An exposed phenylalanine on a helix marks this site on the target, a YbjN domain-containing protein from Eubacteriales. Around it lie alanine and threonine side chains and loops bearing both hydrophobic and charged residues. The starting design, an 80-residue minibinder, meets this surface mainly through its fourth helix.

Target sequence: MEKAMQERILSCMADVLNQNGFRAELLRQGEENPLMLRCENRAMGKVKKDVTIECCFIPIAMPSEETGLLQFFVTLFGSVPEMYAEQTKRACEYCNDFSALGSFGFFPDAGQIYLKHNTLLDSSVDFEKVITFVADNISLLVASVGRFIDGLATVGFTGMPLRAAIDQELFPRMG

Starting binder: MSIQELAERMLDKAAEYYGDDPDYEPYNLTVEQARPVLDEDELEDLDDYIKEFGEEIIELMFNIYLVIREKNENRRRRRN

This is the structural model for those sequences.
């Protein structure tokens, strides 16, 4: 996908997100970042955590010139204490048994809990359909974050074991 | 004292102190709002935890322990 089209998509999404209660900005390619859309959804879950969503096109060879691979990278938490890192990783894996879109993960070095999703975009379709598709992906990711954020916060920052958190209905139950 | 015990004492004292105040939001309780309700020993522990984790994480923990409290209260109501 041409860089001009990538920028057009991300710029339009920034406008849409700002009109819908997000704080969004387009970051043009610079010293510290690729071309990317950064936005914040405030006070998610009962824990009231601000969540950052970063969208950028992955620079790999595509099946066609009109195709782009858009990554959504959602940061839920940083600075999870090292002593809770292993149970936090297991909690992310547990969430993934229920996740319809994207995968939860954990970076132990930064103590970072994230949700990552990649999708193909086709710029040959009507532009409004591309924008609607990107917006729908963000909406589903936001819903998924809202479903799990309180449980992940609890396991990550209080050391409550995952099984205890499930028993307290902080996570969905298997069957 | 543990951070769980400190948070639970703070939540109880804040509810009593601010109680019917229309601007009191239990899920948005700041360190600044917590300080007037805590005694000297609790404040010392709070300051030690702030030095270890930072103020933003401590405020997050207030919200987490309130979530846990509400989940436990709801479970007791269902059993009764």
């Amino acid at each position: 996908m041409e860089k001009a089209m990538q920028e057009r998509i991300l710029s339009c999404m920034a406008d849409v997100l700002n009109q819908n209660g997000f704080r969004a900005e387009l970051l043009r390619q610079g010293e510290e970042n690729p071309l990317m859309l950064r936005c914040e959804n405030r006070a998610m879950g009962k824990v009231k955590k601000d969540v950052t969503i970063e969208c950028c096109f992955i620079p790999i060879a595509m099946p066609s010139e009109e195709t782009g691979l858009l990554q959504f990278f959602v940061t839920l938490f940083g600075s999870v204490p090292e002593m809770y890192a292993e149970q936090t990783k297991r909690a992310c894996e547990y969430c993934n048994d229920f996740s319809a879109l994207g995968s939860f993960g954990f970076f132990p070095d930064a103590g970072q809990i994230y949700l990552k999703h990649n999708t193909l975009l086709d710029s040959s379709v009507d532009f409004e359909k591309v924008i609607t598709f990107v917006a729908d992906n963000i909406s589903l990711l936001v819903a998924s974050v809202g479903r799990f954020i309180d449980g992940l916060a609890t396991v990550g920052f209080t050391g409550m074991p995952l099984r205890a958190a499930i028993d307290q209905e902080l996570f969905p139950r298997m069957g | 004292m543990s951070i769980q015990e400190l948070a639970e004492r703070m939540l109880d004292k804040a509810a009593e102190y601010y109680g019917d105040d229309p601007d009191y939001e239990p899920y948005n309780l700041t360190v600044e709002q917590a300080r007037p309700v805590l005694d000297e020993d609790e404040l010392e522990d709070l300051d030690d935890y702030i030095k270890e984790f930072g103020e933003e994480i401590i405020e997050l923990m207030f919200n987490i322990y309130l979530v846990i409290r509400e989940k436990n209260e709801n479970r007791r109501r269902r059993r009764n």

All structures and outcomes here are computed, and none has been checked by experiment. Each design is made from, and compared with, the best one so far, called the parent sequence.

## Design 1

What does Arg75Lys, late in the binder's fourth helix, do? It leaves predicted binding about the same and is not kept. Arginine only grazes the target's Asp167 and Gln168, and lysine grazes just Asp167. With the charge preserved, there seems little to gain or lose.

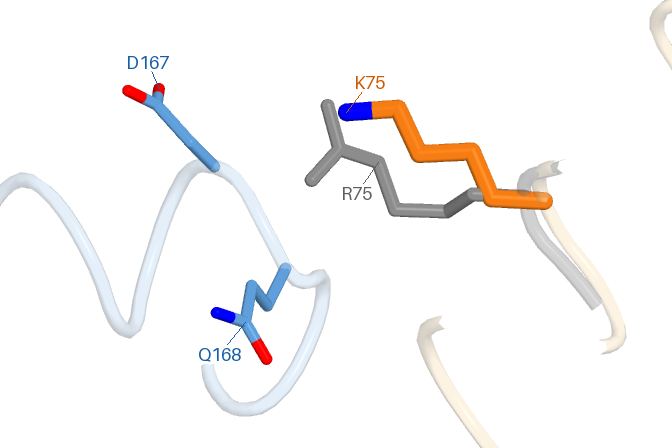
Arg75Lys is shown beside target Asp167 and Gln168, with the old side chain gray, the new one orange and target residues blue. In every panel, a dashed line is a polar contact in that particular model; some don't hold up in repeat predictions, and the text doesn't count them.

## Design 2

How does Lys71Ala, a turn earlier, fare? It is predicted to improve binding and enters the parent sequence. Lysine hydrogen-bonds to the backbone of target Glu169 and rests against Leu170. Alanine keeps only the Leu170 contact, and binder Ile57 loses touch with target Phe157. A methyl group may suit this spot better than a long, charged chain that is costly to hold still.

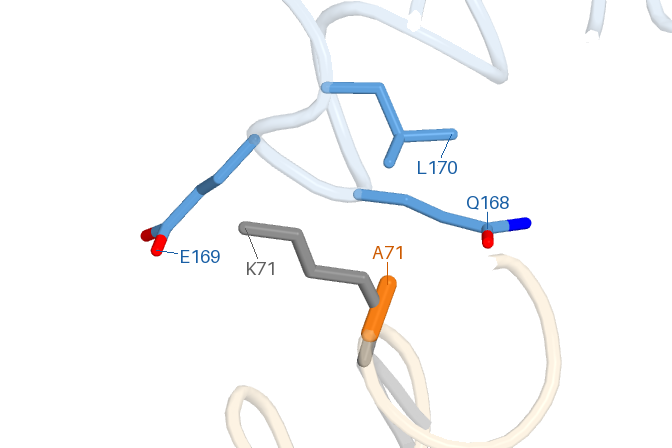
Lys71Ala is shown with target Gln168, Glu169 and Leu170.

## Design 3

What follows from Ile64Leu, in the middle of the fourth helix? The design is expected to be a far weaker binder and is dropped. Isoleucine sits against Ala153, Thr154, Phe157 and Thr158 on the target helix. With leucine, the binder cannot be placed reliably. Moving the branch farther from the backbone may put bulk where there is little room.

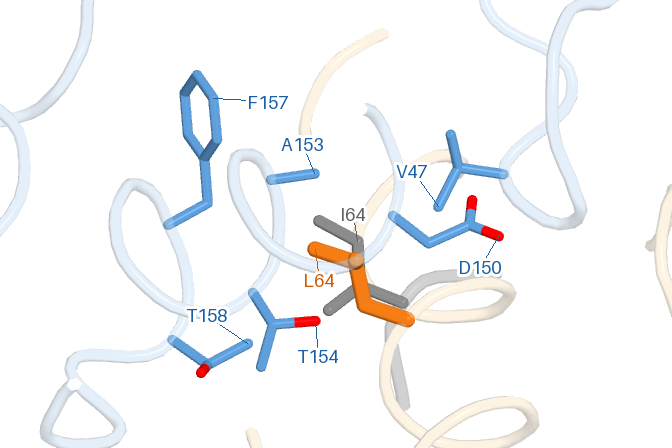
Ile64Leu is shown among target Ala153, Thr154, Phe157 and Thr158.

## Design 4

Does Ala71Leu help or hurt? It is predicted to destabilize the complex greatly, so alanine stays. Leucine touches target Leu170, as alanine does. Binder Ile57 regains target Phe157, but the salt bridge from binder Glu70 to target Lys46 disappears, suggesting that the larger side chain shifts the helix.

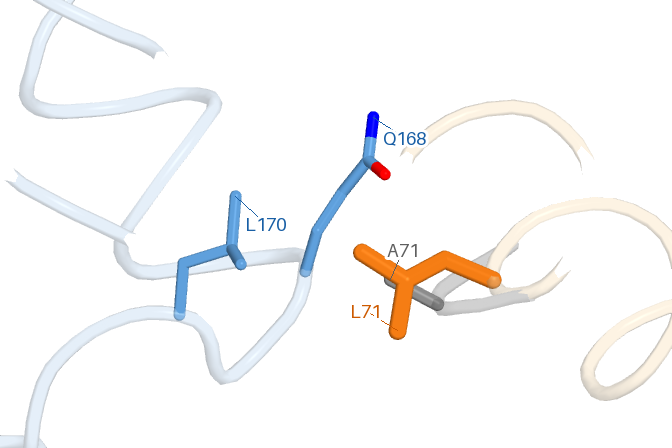
Ala71Leu is shown beside target Gln168 and Leu170.

## Design 5

What about Ile64Phe + Ile68Asn, on successive helical turns? The pair comes out far behind in the prediction and is discarded. In the parent sequence, Ile64 meets the target helix and Ile68 lies against target Thr154 and Met160. The new design has no dependable bound arrangement. Crowding by the ring or a polar amide at a hydrophobic contact could each be responsible.

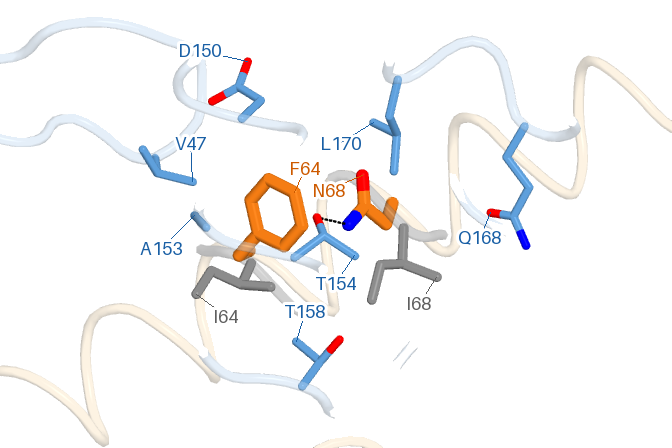
Ile64Phe + Ile68Asn is shown with target residues including Ala153, Thr154, Thr158 and Leu170.

## Design 6

How does Ala71Gln + Arg78Lys, toward the binder's C-terminus, compare? It is predicted to bind more weakly and is not kept. Glutamine retains alanine's contact with target Leu170, touches Gln168 and hydrogen-bonds to the backbones of Gln168 and Glu169. Binder Lys78 preserves the salt bridge to target Glu169. Although other contacts form too, binder Glu70 again loses target Lys46. Bulk at position 71 is a plausible cause, but the two substitutions are not separated.

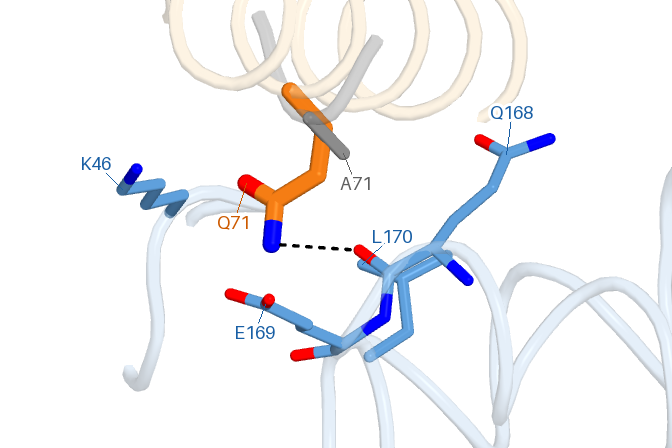
Ala71Gln is shown with target Lys46, Gln168, Glu169 and Leu170.

## Design 7

What is the effect of Asn72Arg, on the same helix? It comes out about level in the prediction, and the parent sequence stands. Asparagine only skims target Gln168, and arginine skims Met160 and Gln168, as befits a position on the rim of the interface.

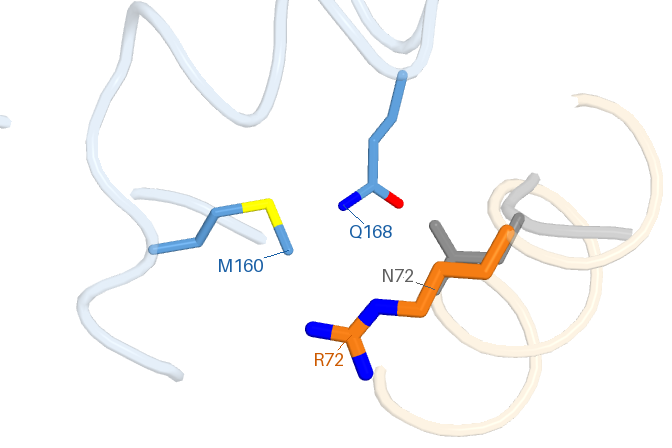
Asn72Arg is shown near target Met160 and Gln168.

## Design 8

What does Asn28Tyr do in a binder loop? It is predicted to impair binding severely and is dropped. Asparagine hardly reaches target Lys48, whereas tyrosine lies against it. Meanwhile, binder Tyr27 loses its contact with target Lys46. The new ring may disturb the loop, though this exchange alone does not explain so large a setback.

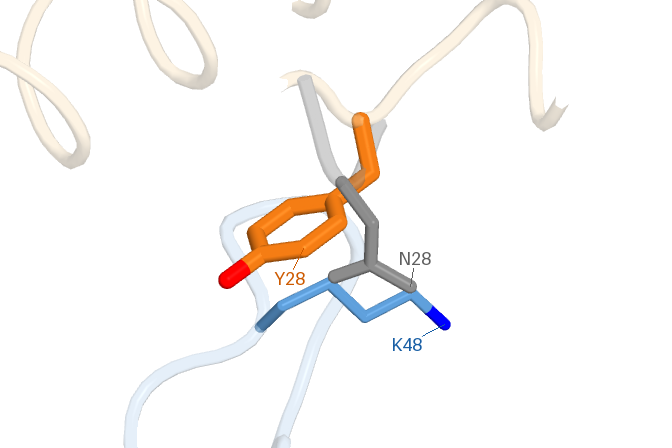
Asn28Tyr is shown beside target Lys48.

## Design 9

How does Leu60Tyr, early in the fourth helix, turn out? The design is expected to be a much weaker binder, so leucine stays. Leucine nestles among the target's hydrophobic Val47, Phe77 and Phe157, while the tyrosine design finds no trustworthy placement. This patch probably cannot accommodate a longer, rigid ring with a polar tip.

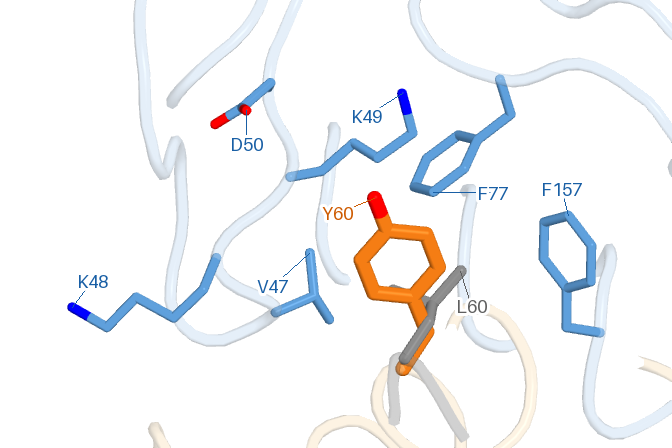
Leu60Tyr is shown with target residues including Val47, Phe77 and Phe157.

## Design 10

What happens with Ile64Ala? It is predicted to stabilize the complex and joins the parent sequence. Of isoleucine's partners on the target helix, alanine keeps only Ala153. However, binder Ile57 now reaches target Ser79 and Phe157, and binder Val67 moves from target Lys46 to Thr154. A small side chain seems to let the helices settle together, which also fits the poor predictions for designs with leucine or phenylalanine here.

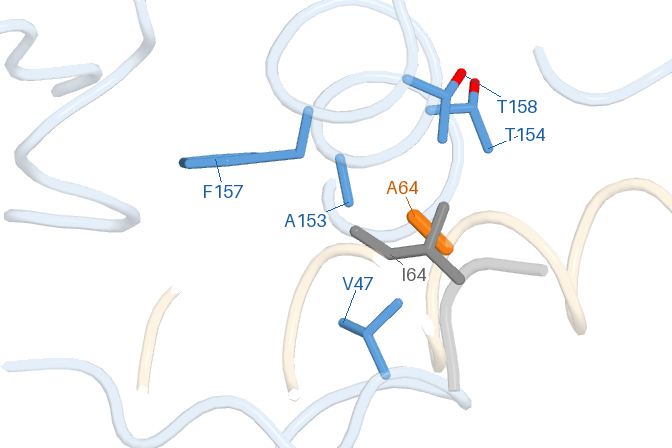
Ile64Ala is shown with target Val47, Ala153, Thr154, Phe157 and Thr158.

## Design 11

Where does Asn63Ala + Asn72Arg land? It comes out ahead in the prediction, and both fourth-helix substitutions are carried forward. Binder Ala63 still touches target Val47 but gives up asparagine's hydrogen bond to its backbone. Binder Asn72, which in this parent sequence hydrogen-bonds to target Gln168, becomes an arginine that only brushes Met160 and Gln168. The earlier neutral result for Asn72Arg points tentatively to Ala63, but the background differs and the contacts do not explain the gain.

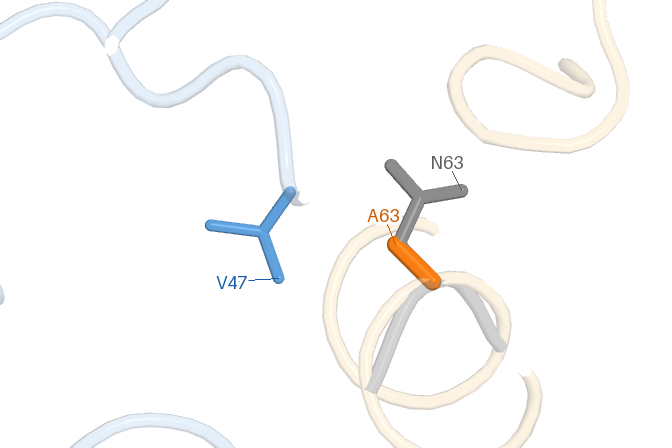
Asn63Ala is shown beside target Val47.

## Design 12

What does Ala63Arg bring? Predicted binding is essentially unchanged, and alanine remains. Arginine keeps the contact with target Val47 and restores the backbone hydrogen bond, while binder Asn28 gains a contact with target Lys48. These additions may only offset the cost of ordering a flexible side chain.

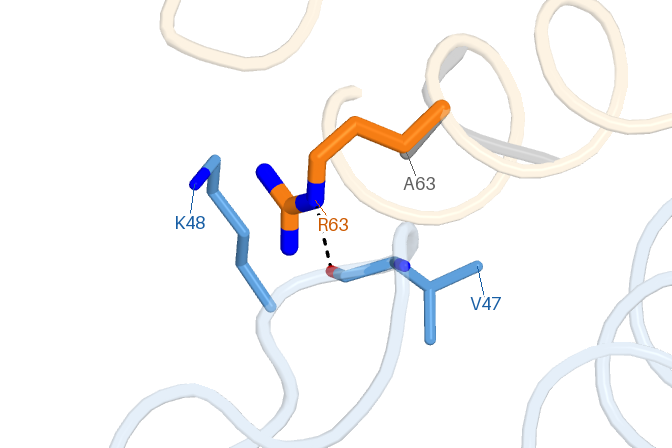
Ala63Arg is shown with target Val47 and Lys48.

## Design 13

How does Met61His, also in the fourth helix, fare? The design is predicted to bind far more weakly and is discarded. Methionine lies against target Phe157. Histidine instead hydrogen-bonds to that residue's backbone and leans on Thr158. Binder Arg75 also meets target Gln168 and moves clear of the like-charged Arg173. Apparently none of this replaces a pliable, nonpolar contact with the phenylalanine.

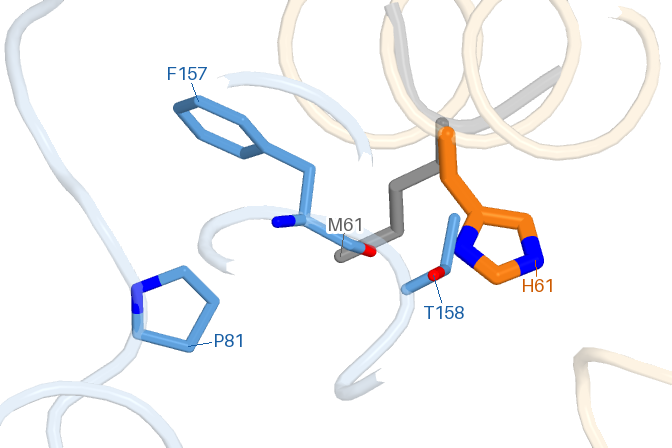
Met61His is shown with target Pro81, Phe157 and Thr158.

## Design 14

What comes of Tyr27Phe + Ala64Ile, in the binder's loop and fourth helix? The pair is predicted to destabilize the complex greatly and is not kept. Phe27 touches target Lys48 as well as Lys46, and Ile64 recovers its broad contact with the target helix. Yet binder Phe53 and Ile57 lose target Pro81 and Ser79, respectively, and binder Val67 returns from target Thr154 to Lys46. This largely reverses the changes seen with Ile64Ala, implicating isoleucine, although losing the tyrosine hydroxyl may also matter.

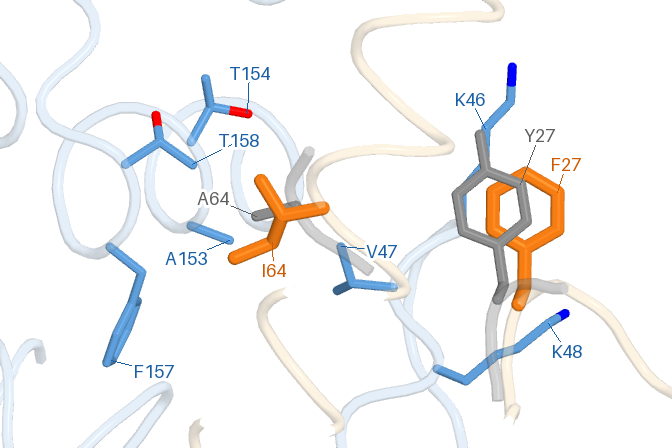
Tyr27Phe + Ala64Ile is shown with target residues including Lys46, Lys48, Ala153 and Phe157.

## Design 15

Does Tyr65Asp + Arg78Ser, along the fourth helix, help or hurt? It is predicted to impair binding and is dropped. Binder Tyr65 rests on target Thr158, which aspartate scarcely reaches. Binder Arg78 forms a salt bridge with target Glu169, whereas serine makes no lasting contact. Either loss could account for the result.

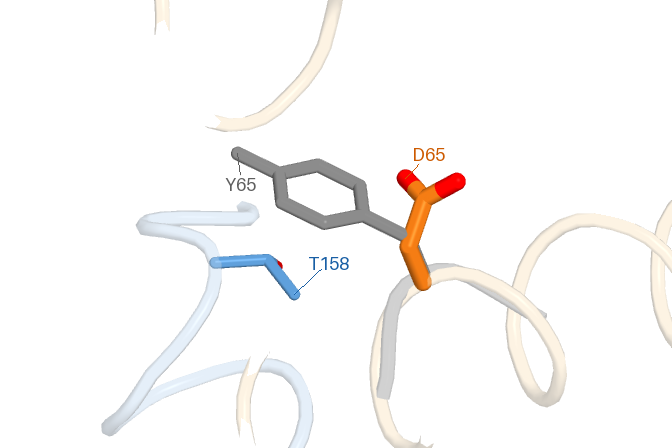
Tyr65Asp is shown beside target Thr158.

## What the predictions favor

The best overall is design 11, which carries Asn63Ala + Ile64Ala + Lys71Ala + Asn72Arg. It is expected to be a far stronger binder than the starting design, and its interface is modelled with confidence.

Final binder: MSIQELAERMLDKAAEYYGDDPDYEPYNLTVEQARPVLDEDELEDLDDYIKEFGEEIIELMFAAYLVIREARENRRRRRN

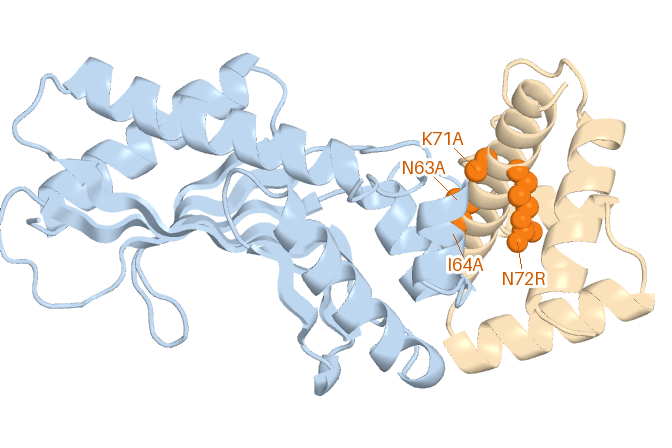
The final complex is shown with the target pale blue, the binder pale orange and side chains that differ from the start as orange spheres.

The predictions favor a binder helix with a largely nonpolar face. Binder Ile57, Leu60 and Met61 gather around target Phe157, while binder Tyr65, Val67 and Ile68 cover target Thr154, Thr158 and Met160. Of the residues tried, alanine does best at binder positions 64 and 71, opposite target Ala153 and Leu170. Binder positions 63, 72 and 75 appear more tolerant.

At the edges, the favored designs keep salt bridges from binder Glu70 to target Lys46 and from binder Arg78 to target Glu169, with binder Tyr27 resting on that same lysine. The predictions argue against bulk at binder positions 64 and 71, tyrosine at 28 or 60, and histidine at 61. On this surface, a close fit of the whole helix appears to matter more than added hydrogen bonds.